# Fitting a minibinder to a 2'-5' RNA ligase

The site on this *Mucilaginibacter* 2'-5' RNA ligase mixes oily side chains with basic and amide groups, spread over helices and loops. A binder has to cover the nonpolar surface without burying polar groups that lack partners. All structures and binding effects here are computed predictions, and none was measured in an experiment.

Target sequence: MIICLPSELVKEISRYKQASVNAIGHFEAMHTPAYITITHQVRCKPFLAQPAIARMEQRISSLPPAELYLNGFGYFSHGSAAKTIYAQIEPTQRNENWFKLLAMQMGIKLKDFTPNVTIVKNIPATTFNKLWPNFHNRKFKYPFTVNSLTILHKDTFTEHDEWRVYRELSFGNKLSAF

Starting 70-residue minibinder: GPDFNFDPDDPYDRLLAKAYLKLVLRDGPTKKTAEEAFEYIKKRSPKTAGVLTEKELRQVAEVYIEEQKQ

The predicted pose of the binder on its target:
Amino acid sequence: MIICLPSELVKEISRYKQASVNAIGHFEAMHTPAYITITHQVRCKPFLAQPAIARMEQRISSLPPAELYLNGFGYFSHGSAAKTIYAQIEPTQRNENWFKLLAMQMGIKLKDFTPNVTIVKNIPATTFNKLWPNFHNRKFKYPFTVNSLTILHKDTFTEHDEWRVYRELSFGNKLSAF
Amino acid sequence: GPDFNFDPDDPYDRLLAKAYLKLVLRDGPTKKTAEEAFEYIKKRSPKTAGVLTEKELRQVAEVYIEEQKQ
């Protein structure tokens, strides 16, 4: 399950991904369009997923849309030797509250929930040191609205099947009428 | 429960507080009346309930009950 980004933002991040390929060579998911990952779950039997999706749809419809703001870049470490570079979601009281609510609705532990927009995934620390100066002080500012969550689906019994949009869960605004 | 810092003067944070209380209602025992739902959220989440007016809390409770009928 992901948050999709506006097409122009995806194109802009793709330019950063391509520039990174030019600087350091190939890296994991370099061709993947940018999005925000919310959760990942492997399902072997669709009937087990449908009740969970129905409950999630009902819960999501009570959460209003979010306004997010990308502002600059950050990184985090995977264990001792790998780094990921991301576009930073500007922390505000509003979006911290919103992500906490989203995590609660999704059953995600807050300590395991650090949403971001991944650009360069899982590279060695030595490669990171070479690349990071190009991101560190670069200006990158992009406001956008999140109106839905997207469920992606892939049949694990079909070799090399591609991820496809299965369902889009719209955030609601019915409580705004109060 | 989670520690939220809802700003009572921010209309958006008031919407988030309402959404949270509706989640609290859904995750708890089924309430059959708006009064039961109203009392439940005041007891269960007094800090978040304190962000909203009594009228707003009753509206959250009424929305919860109405959604159960559908």

The binder's N-terminal loop lies along the target helix that carries N97, K100, L101 and M104. Binder helix 1 runs from target R94 and P64 toward R59, while helix 4 meets the target's tail at L175 and F178. Each variant is made from the running best and compared with it. Edits always refer to binder residues.

## Helix 1 and the N-terminal loop

The first variant is L15Q+A19R+Q59Y. Binder L15 rests against target L175 and S176, A19 against L63, and Q59 against F178. The variant scores below the starting design. Q15 only grazes the target's tail, and Y59 stays on F178. R19 hydrogen-bonds to the backbone of target S62 and spreads over its neighbors, while binder K22 and R26 lose contacts with S62 and Q58. The long arginine may crowd this stretch, though it is not tested alone.

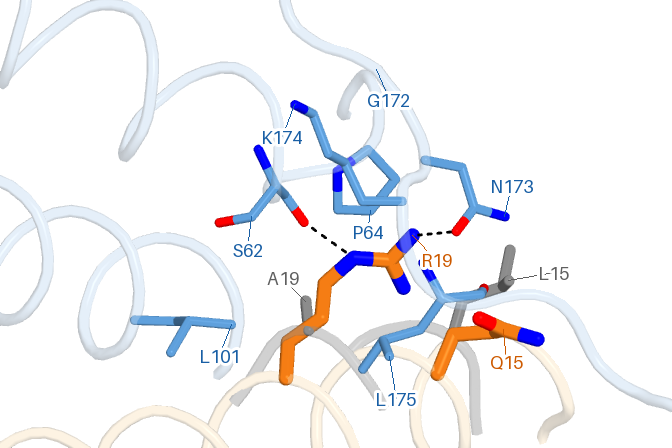
A19R and L15Q near target S62, P64, N173 and L175, with old side chains in gray, new ones in orange and target residues in blue. Dashes in these pictures mark polar contacts in a single prediction; the text counts only contacts that most of the models share.

In N5Q+L16I, the original N5 makes a backbone hydrogen bond with target N97, and L16 sits among target P64, N97, W98 and L101. The pair is predicted to be harmless but brings no gain, so it is not kept. Q5 preserves the bond and reaches target Q93, and I16 meets the same partners as leucine. A backbone bond and a similarly sized hydrocarbon probably leave the essential chemistry intact.

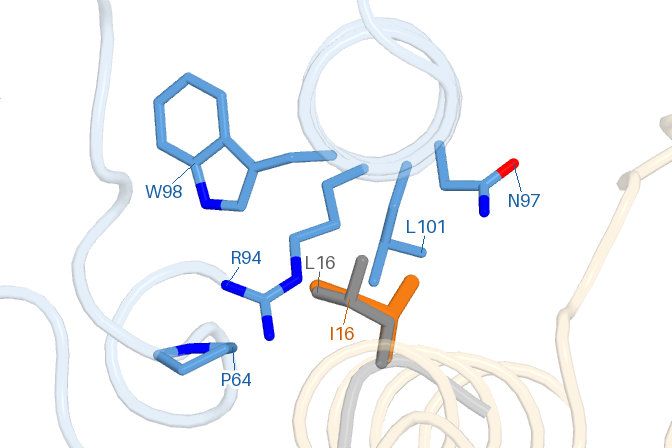
L16I with target P64, R94, N97, W98 and L101.

F4Y+K18R alters a ring lying across target N97, K100, L101 and M104, and a lysine that just brushes target L175 and F178. This combination is predicted to be harmful. Y4 keeps the same neighbors, and R18 only skims F178. Elsewhere, binder A19 and K22 lose contacts, and R26 moves near the like-charged target R59. The added hydroxyl may be awkward on a largely nonpolar patch, but the contacts do not settle the cause.

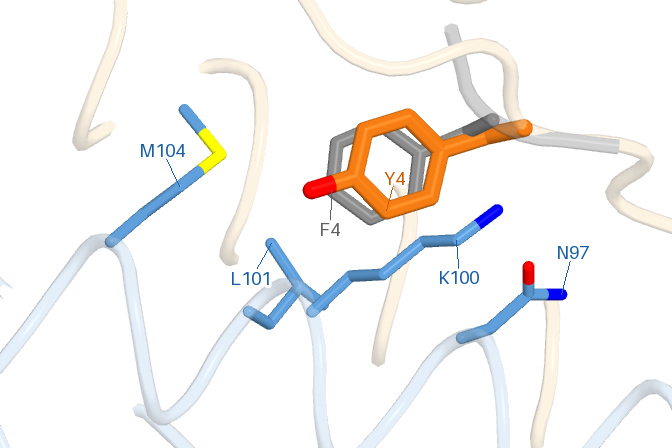
F4Y with target N97, K100, L101 and M104.

Binder Y20 covers target L101 and M104, and D27 forms a salt bridge with target R59. Changing both, in Y20F+D27K, is predicted to be tolerated, and the running best stays as it is. F20 covers the same pair, while K27 loses the bridge and has only a glancing contact with M104. The ring appears sufficient without its hydroxyl, and the bridge seems to contribute little.

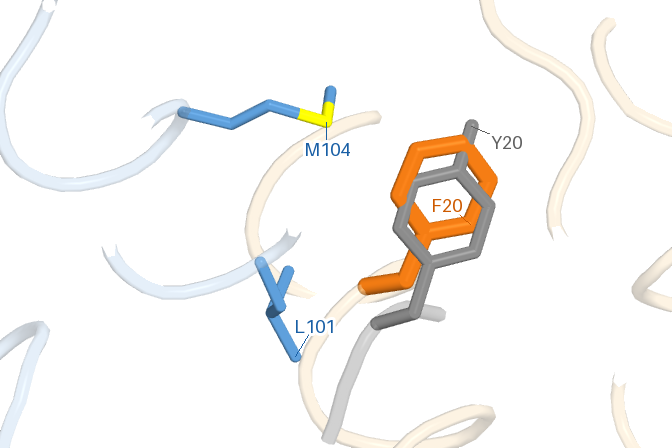
Y20F beside target L101 and M104.

D10Q+Y12I concerns the area around target R94. Binder D10 forms a salt bridge with it, while Y12 lies against R94 and P64 and hydrogen-bonds to the backbone of target P65. The variant scores far below the running best. Q10 still hydrogen-bonds to R94, and binder D13 takes up a salt bridge there at the expense of its bond to target N97. I12 touches P64 and R94 but cannot bond to P65. Losing tyrosine's broad ring and polar tip is a plausible cause, although the lost charge may contribute.

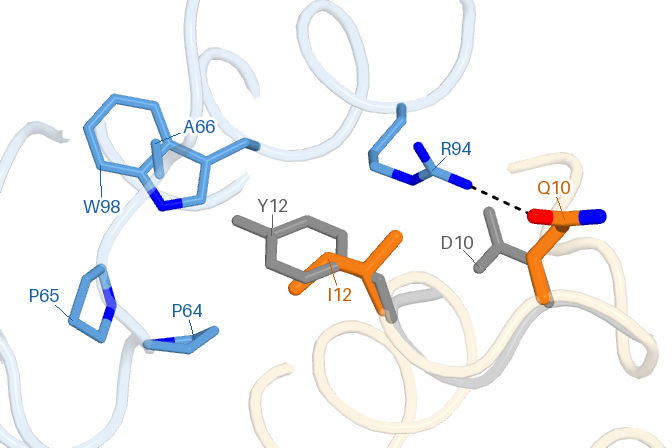
Y12I and D10Q with target P64, P65, A66, R94 and W98.

## The rim and the contacts around P64

K18R+T48I pairs the lysine at the fringe of target L175 and F178 with a helix 3 threonine that makes no lasting contact with the target. It is predicted to be helpful, and both edits enter the running best. Neither new side chain engages the target consistently, and the bond from binder D13 to target N97 disappears, so the contacts do not explain the gain. Isoleucine might stabilize the binder's own fold. The result also shifts suspicion toward F4Y in the earlier variant containing K18R.

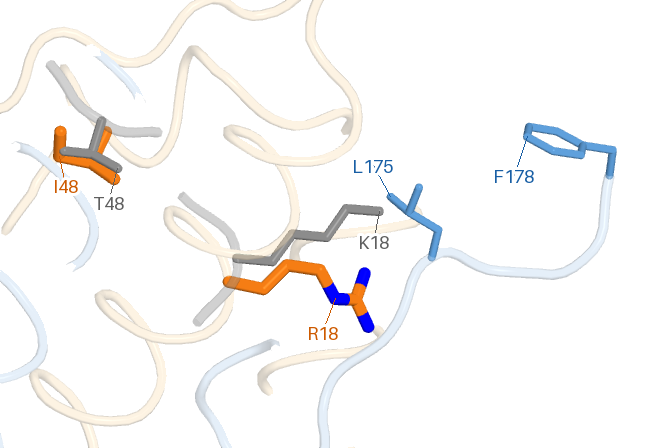
K18R and T48I, with target L175 and F178.

Next comes D3S+N5D+Y12D. Binder D3 has a backbone hydrogen bond with target K100, N5 now lies lightly against target Q93 and N97, and Y12 retains its hold on target P64, P65 and R94. The edits are predicted to be severely damaging. No reliable bound arrangement emerges, so new contacts cannot be read. Aspartate at 12 would put a short, charged group where a ring covers proline, a likely cost that cannot be separated from the loop edits.

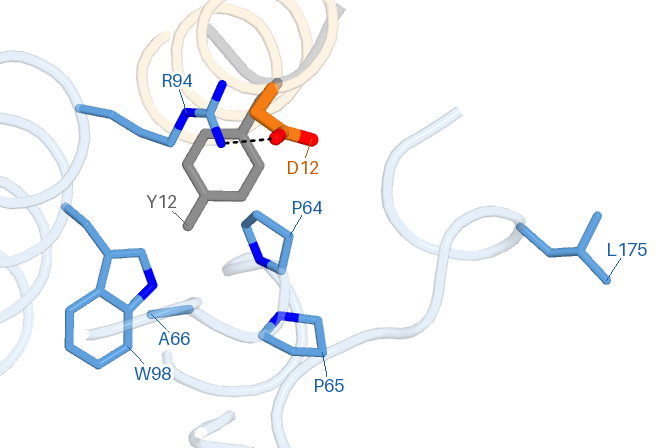
Y12D with target P64, P65, A66, R94, W98 and L175.

R26Q+K55E removes two positive charges. At this stage binder R26 only skirts target Q58, R59 and S62, and K55 in helix 4 has no persistent partner on the target. The variant scores above the running best and replaces it. Q26 hydrogen-bonds to the backbone of Q58 and rests against R59, while E55 stays clear of the target. Binder K22 and E67 gain hydrogen bonds to target S61 and Q58, respectively. Less positive charge probably suits this basic site, especially beside R59, though either edit could be responsible.

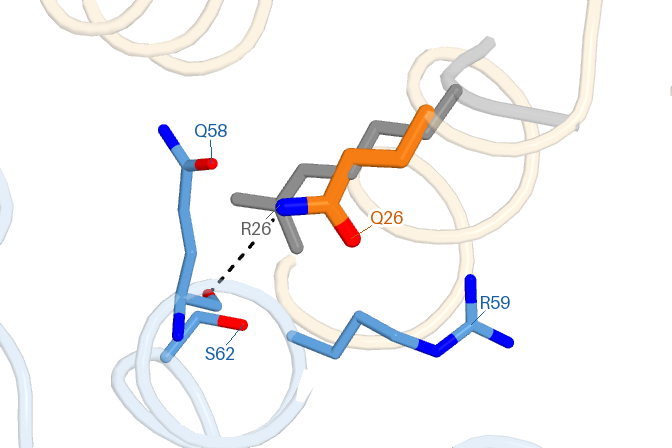
R26Q beside target Q58, R59 and S62.

In L15Q+Y20F+V51L, the old L15 now touches target P64, Y20 covers target L101 and M104, and V51 in helix 3 is away from the interface. The set is predicted to be advantageous, and all three edits are carried forward. Q15 keeps P64, reaches target L175 and S176, and hydrogen-bonds to N173. F20 keeps its partners, L51 remains off the interface, and binder D13 bonds to target Q93 and N97. An amide may suit the partly polar tail, but L15Q also appeared in a lower-scoring variant, where it lacked the N173 bond. Any benefit seems to depend on its surroundings.

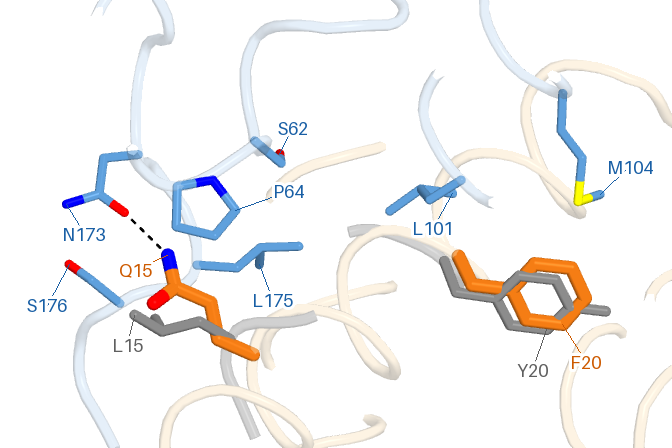
L15Q and Y20F with target P64, L101, M104, N173, L175 and S176.

## The target's tail and the R59 edge

Binder R18 now hydrogen-bonds to the backbone of target L175 and lies along L175 and F178, while Q26 leans on target R59. R18F+Q26L scores about level with the running best and is set aside. F18 trades the hydrogen bond for ring contact with target S62, L175 and F178, and L26 touches Q58 and R59. Binder Q15 shifts from L175 and S176 toward F178. Added nonpolar contact may roughly offset what is lost, and leucine, like glutamine, brings no positive charge to R59.

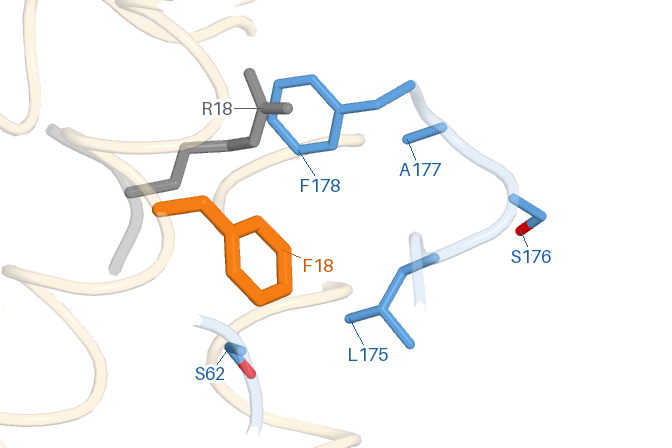
R18F with target S62, L175, S176, A177 and F178.

L23S+E55W changes a leucine nestled among target R59, M104 and Q105, and a glutamate that has come to rest against target F178. The prediction is that this is harmful. S23 hydrogen-bonds to Q105 but gives up R59 and M104, and W55 scarcely reaches F178 despite its size. Binder F4 also loses contact with target N97 and M104. A small polar group probably cannot replace leucine's coverage, though the tryptophan may share the blame.

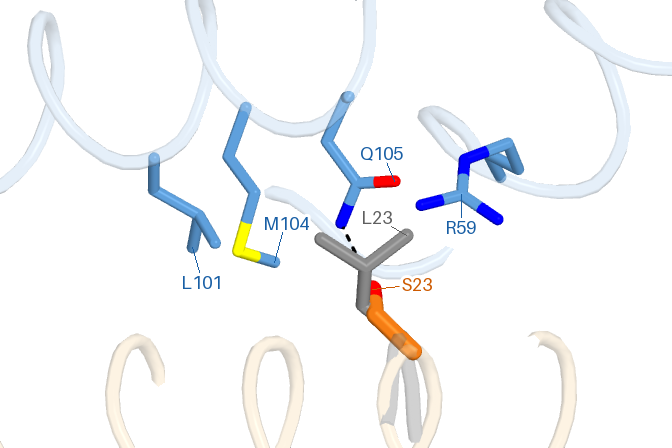
L23S with target R59, L101, M104 and Q105.

Q15N+K22D+V60F involves three residues that all touch target L175. Binder Q15 also hydrogen-bonds to target N173, and K22 to target S61 and S62. The variant falls far below the running best, and the complex cannot be modelled with confidence. Asparagine may be too short to reach N173, aspartate lacks lysine's reach and donor group, and phenylalanine may overfill the space beside L175. None of these explanations can be singled out.

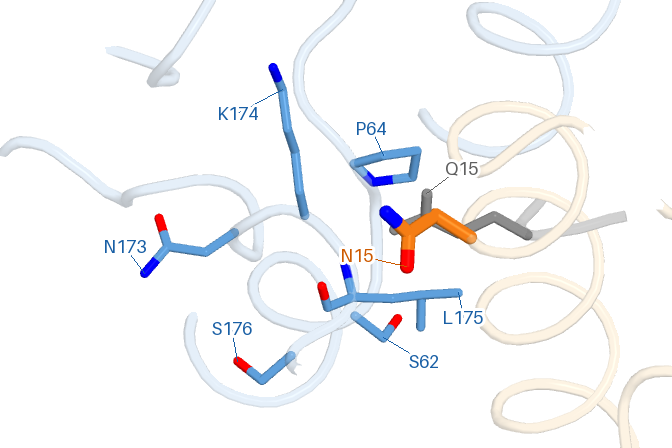
Q15N with target S62, P64, N173, K174, L175 and S176.

## Along the target's N97 helix and its borders

Y12T+L23G+E55R edits the tyrosine at target P64, P65 and R94, the leucine at target R59, M104 and Q105, and the glutamate at target F178. It is predicted to be highly damaging. T12 retains only R94, G23 hardly meets Q105, and R55 leaves the target. Shrinking side chains near both ends of helix 1 probably uncovers nonpolar surface, and glycine may also loosen the helix. The result agrees with the earlier edits at 12 and 23, all made in combination.

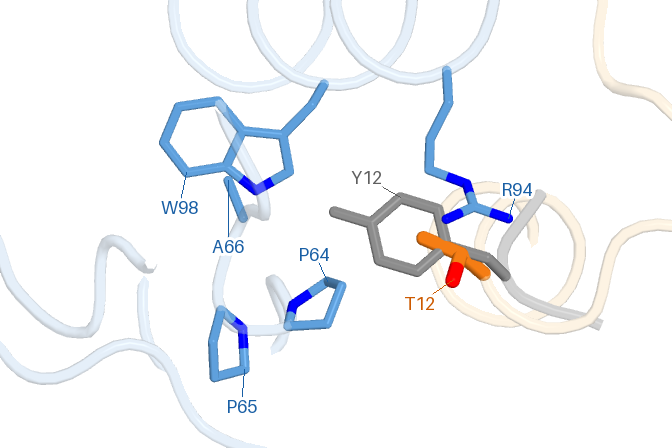
Y12T with target P64, P65, A66, R94 and W98.

Binder F4 spans target N97, K100, L101 and M104, with F6 beside it on N97. Replacing both rings through F4K+F6M gives a score far below the running best. K4 finds no stable partner, M6 only brushes N97, and binder D3 and N5 lose their backbone hydrogen bonds to the target. The rings likely hold the loop where those bonds can form. Lysine is also a poor chemical match for a nonpolar patch bordered by target K100.

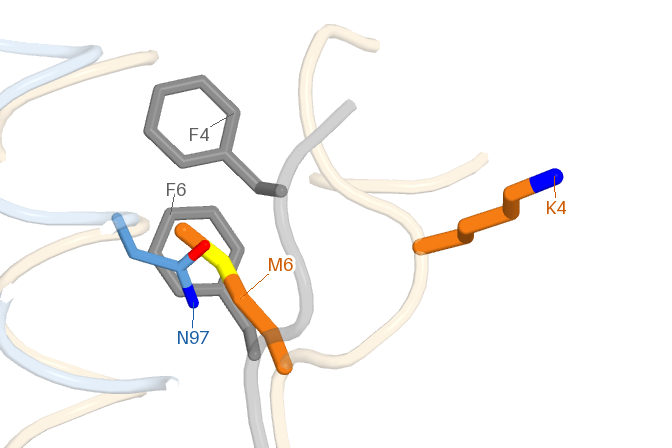
F4K and F6M near target N97, with the old binder laid onto the new pose.

In F20K+E67K, the original F20 lies over target L101 and M104, and E67 has a hydrogen bond to target S61 and a salt bridge with K174. The pair is predicted to be very harmful. K20 still touches both partners, but K67 loses its bonds, and binder R18 lets go of target L175. Touching the same residues need not mean suiting them: lysine probably pays for bringing a charge onto oily surface. The reversal at 67 may add repulsion from K174.

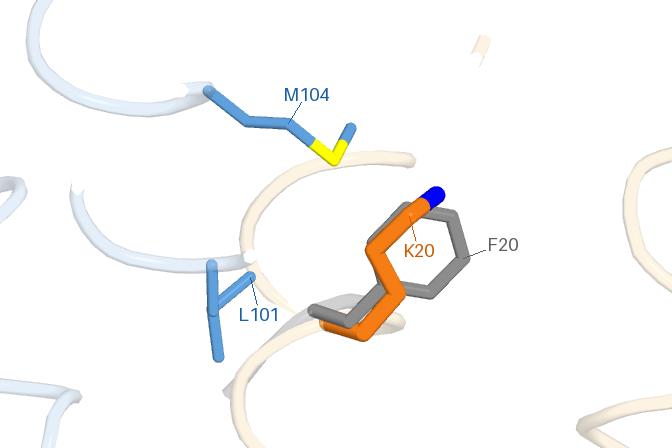
F20K beside target L101 and M104.

D7S+D27M removes two acids, one at the margin of target Q93 and the other salt-bridged to target R59. The edits are predicted to be tolerated, with no advantage, and are not adopted. S7 gains a hydrogen bond to Q93, while M27 makes only faint contact with R59. As with D27K, losing the bridge has no evident net cost, perhaps because water competes well for charges at the edge of an interface.

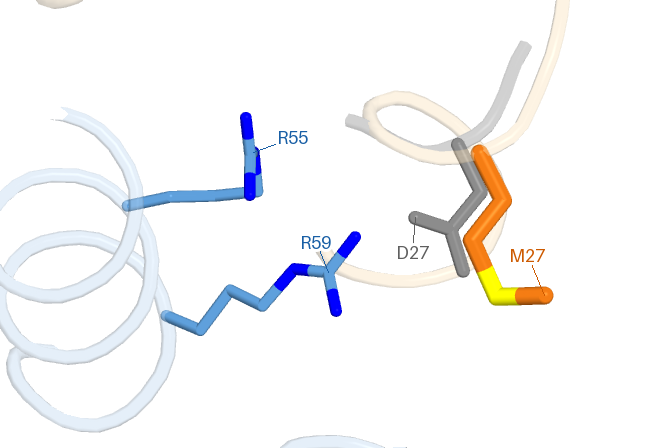
D27M with target R55 and R59.

F4H+F6N+Q59F changes the loop rings that lie on the target's N97 helix, along with a glutamine against target L175 and F178. This variant scores far below the running best. H4 hydrogen-bonds to target N97 and touches Q93, but abandons K100, L101 and M104. N6 disengages, and the backbone bonds from binder D3 to K100 and N5 to N97 vanish. F59 keeps its partners and adds target K174. Polar replacements again seem unable to seat the loop, and the added contact at the tail does not rescue the variant.

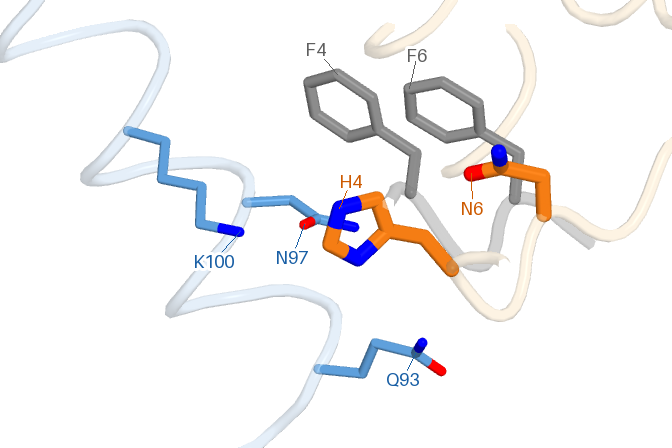
F4H and F6N near target Q93, N97 and K100, with the old binder laid onto the new pose.

D10N+R18A alters the salt bridge to target R94 and the arginine that lies along target L175 and F178 and bonds to the L175 backbone. It is predicted to be damaging. N10 is left with slight contact to R94, and A18 keeps only F178. Binder D13 turns to R94 and drops its bonds to target Q93 and N97, much as it did with D10Q. D10 may therefore leave D13 free for those bonds, while alanine may be too small to cover L175 as arginine and phenylalanine do.

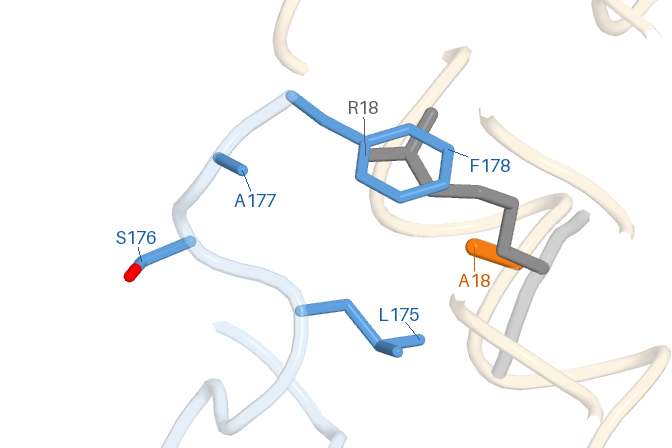
R18A with target L175, S176, A177 and F178.

## What the target wants

The best design overall comes from the L15Q+Y20F+V51L variant and carries L15Q+K18R+Y20F+R26Q+T48I+V51L+K55E. It scores far above the start, and its interface is predicted with confidence.

Final sequence: GPDFNFDPDDPYDRQLARAFLKLVLQDGPTKKTAEEAFEYIKKRSPKIAGLLTEEELRQVAEVYIEEQKQ

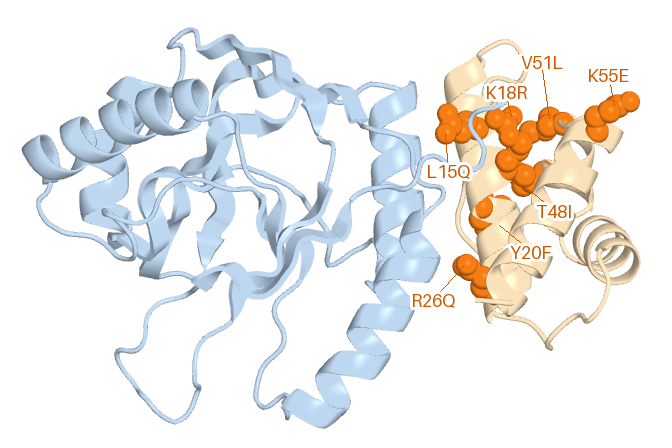
The whole final complex, with the target in pale blue, the binder in pale orange and side chains that differ from the start as orange spheres.

The predictions favor nonpolar cover for target L101 and M104, supplied by binder F4, an uncharged aromatic ring at 20, and leucine at 23. Binder F6 on target N97 appears to help F4 seat the loop for its backbone hydrogen bonds. Around target P64, they favor leucine or isoleucine at binder 16 and tyrosine at 12, whose ring meets P64 and R94 and which also bonds to the P65 backbone. An acid at 10 is the preferred partner for R94.

Toward the target's tail, the favored design has glutamine at binder 15 reaching N173, a large side chain at 18 over L175, and valine at 60. Binder K22 bonds to target S61 and S62, and E67 pairs with K174. A neutral residue at 26 appears to suit target R59, while position 27 is permissive. Binder E55, I48 and L51 come with the improved variants, but their separate contributions are unknown.

The predictions argue against polar or charged replacements at binder 4, 6 and 20, smaller side chains at 12 and 23, and added positive charge facing this basic site. Because every variant combines edits, these preferences are inferences, best supported at positions 4 and 12, where several different replacements all accompany lower scores.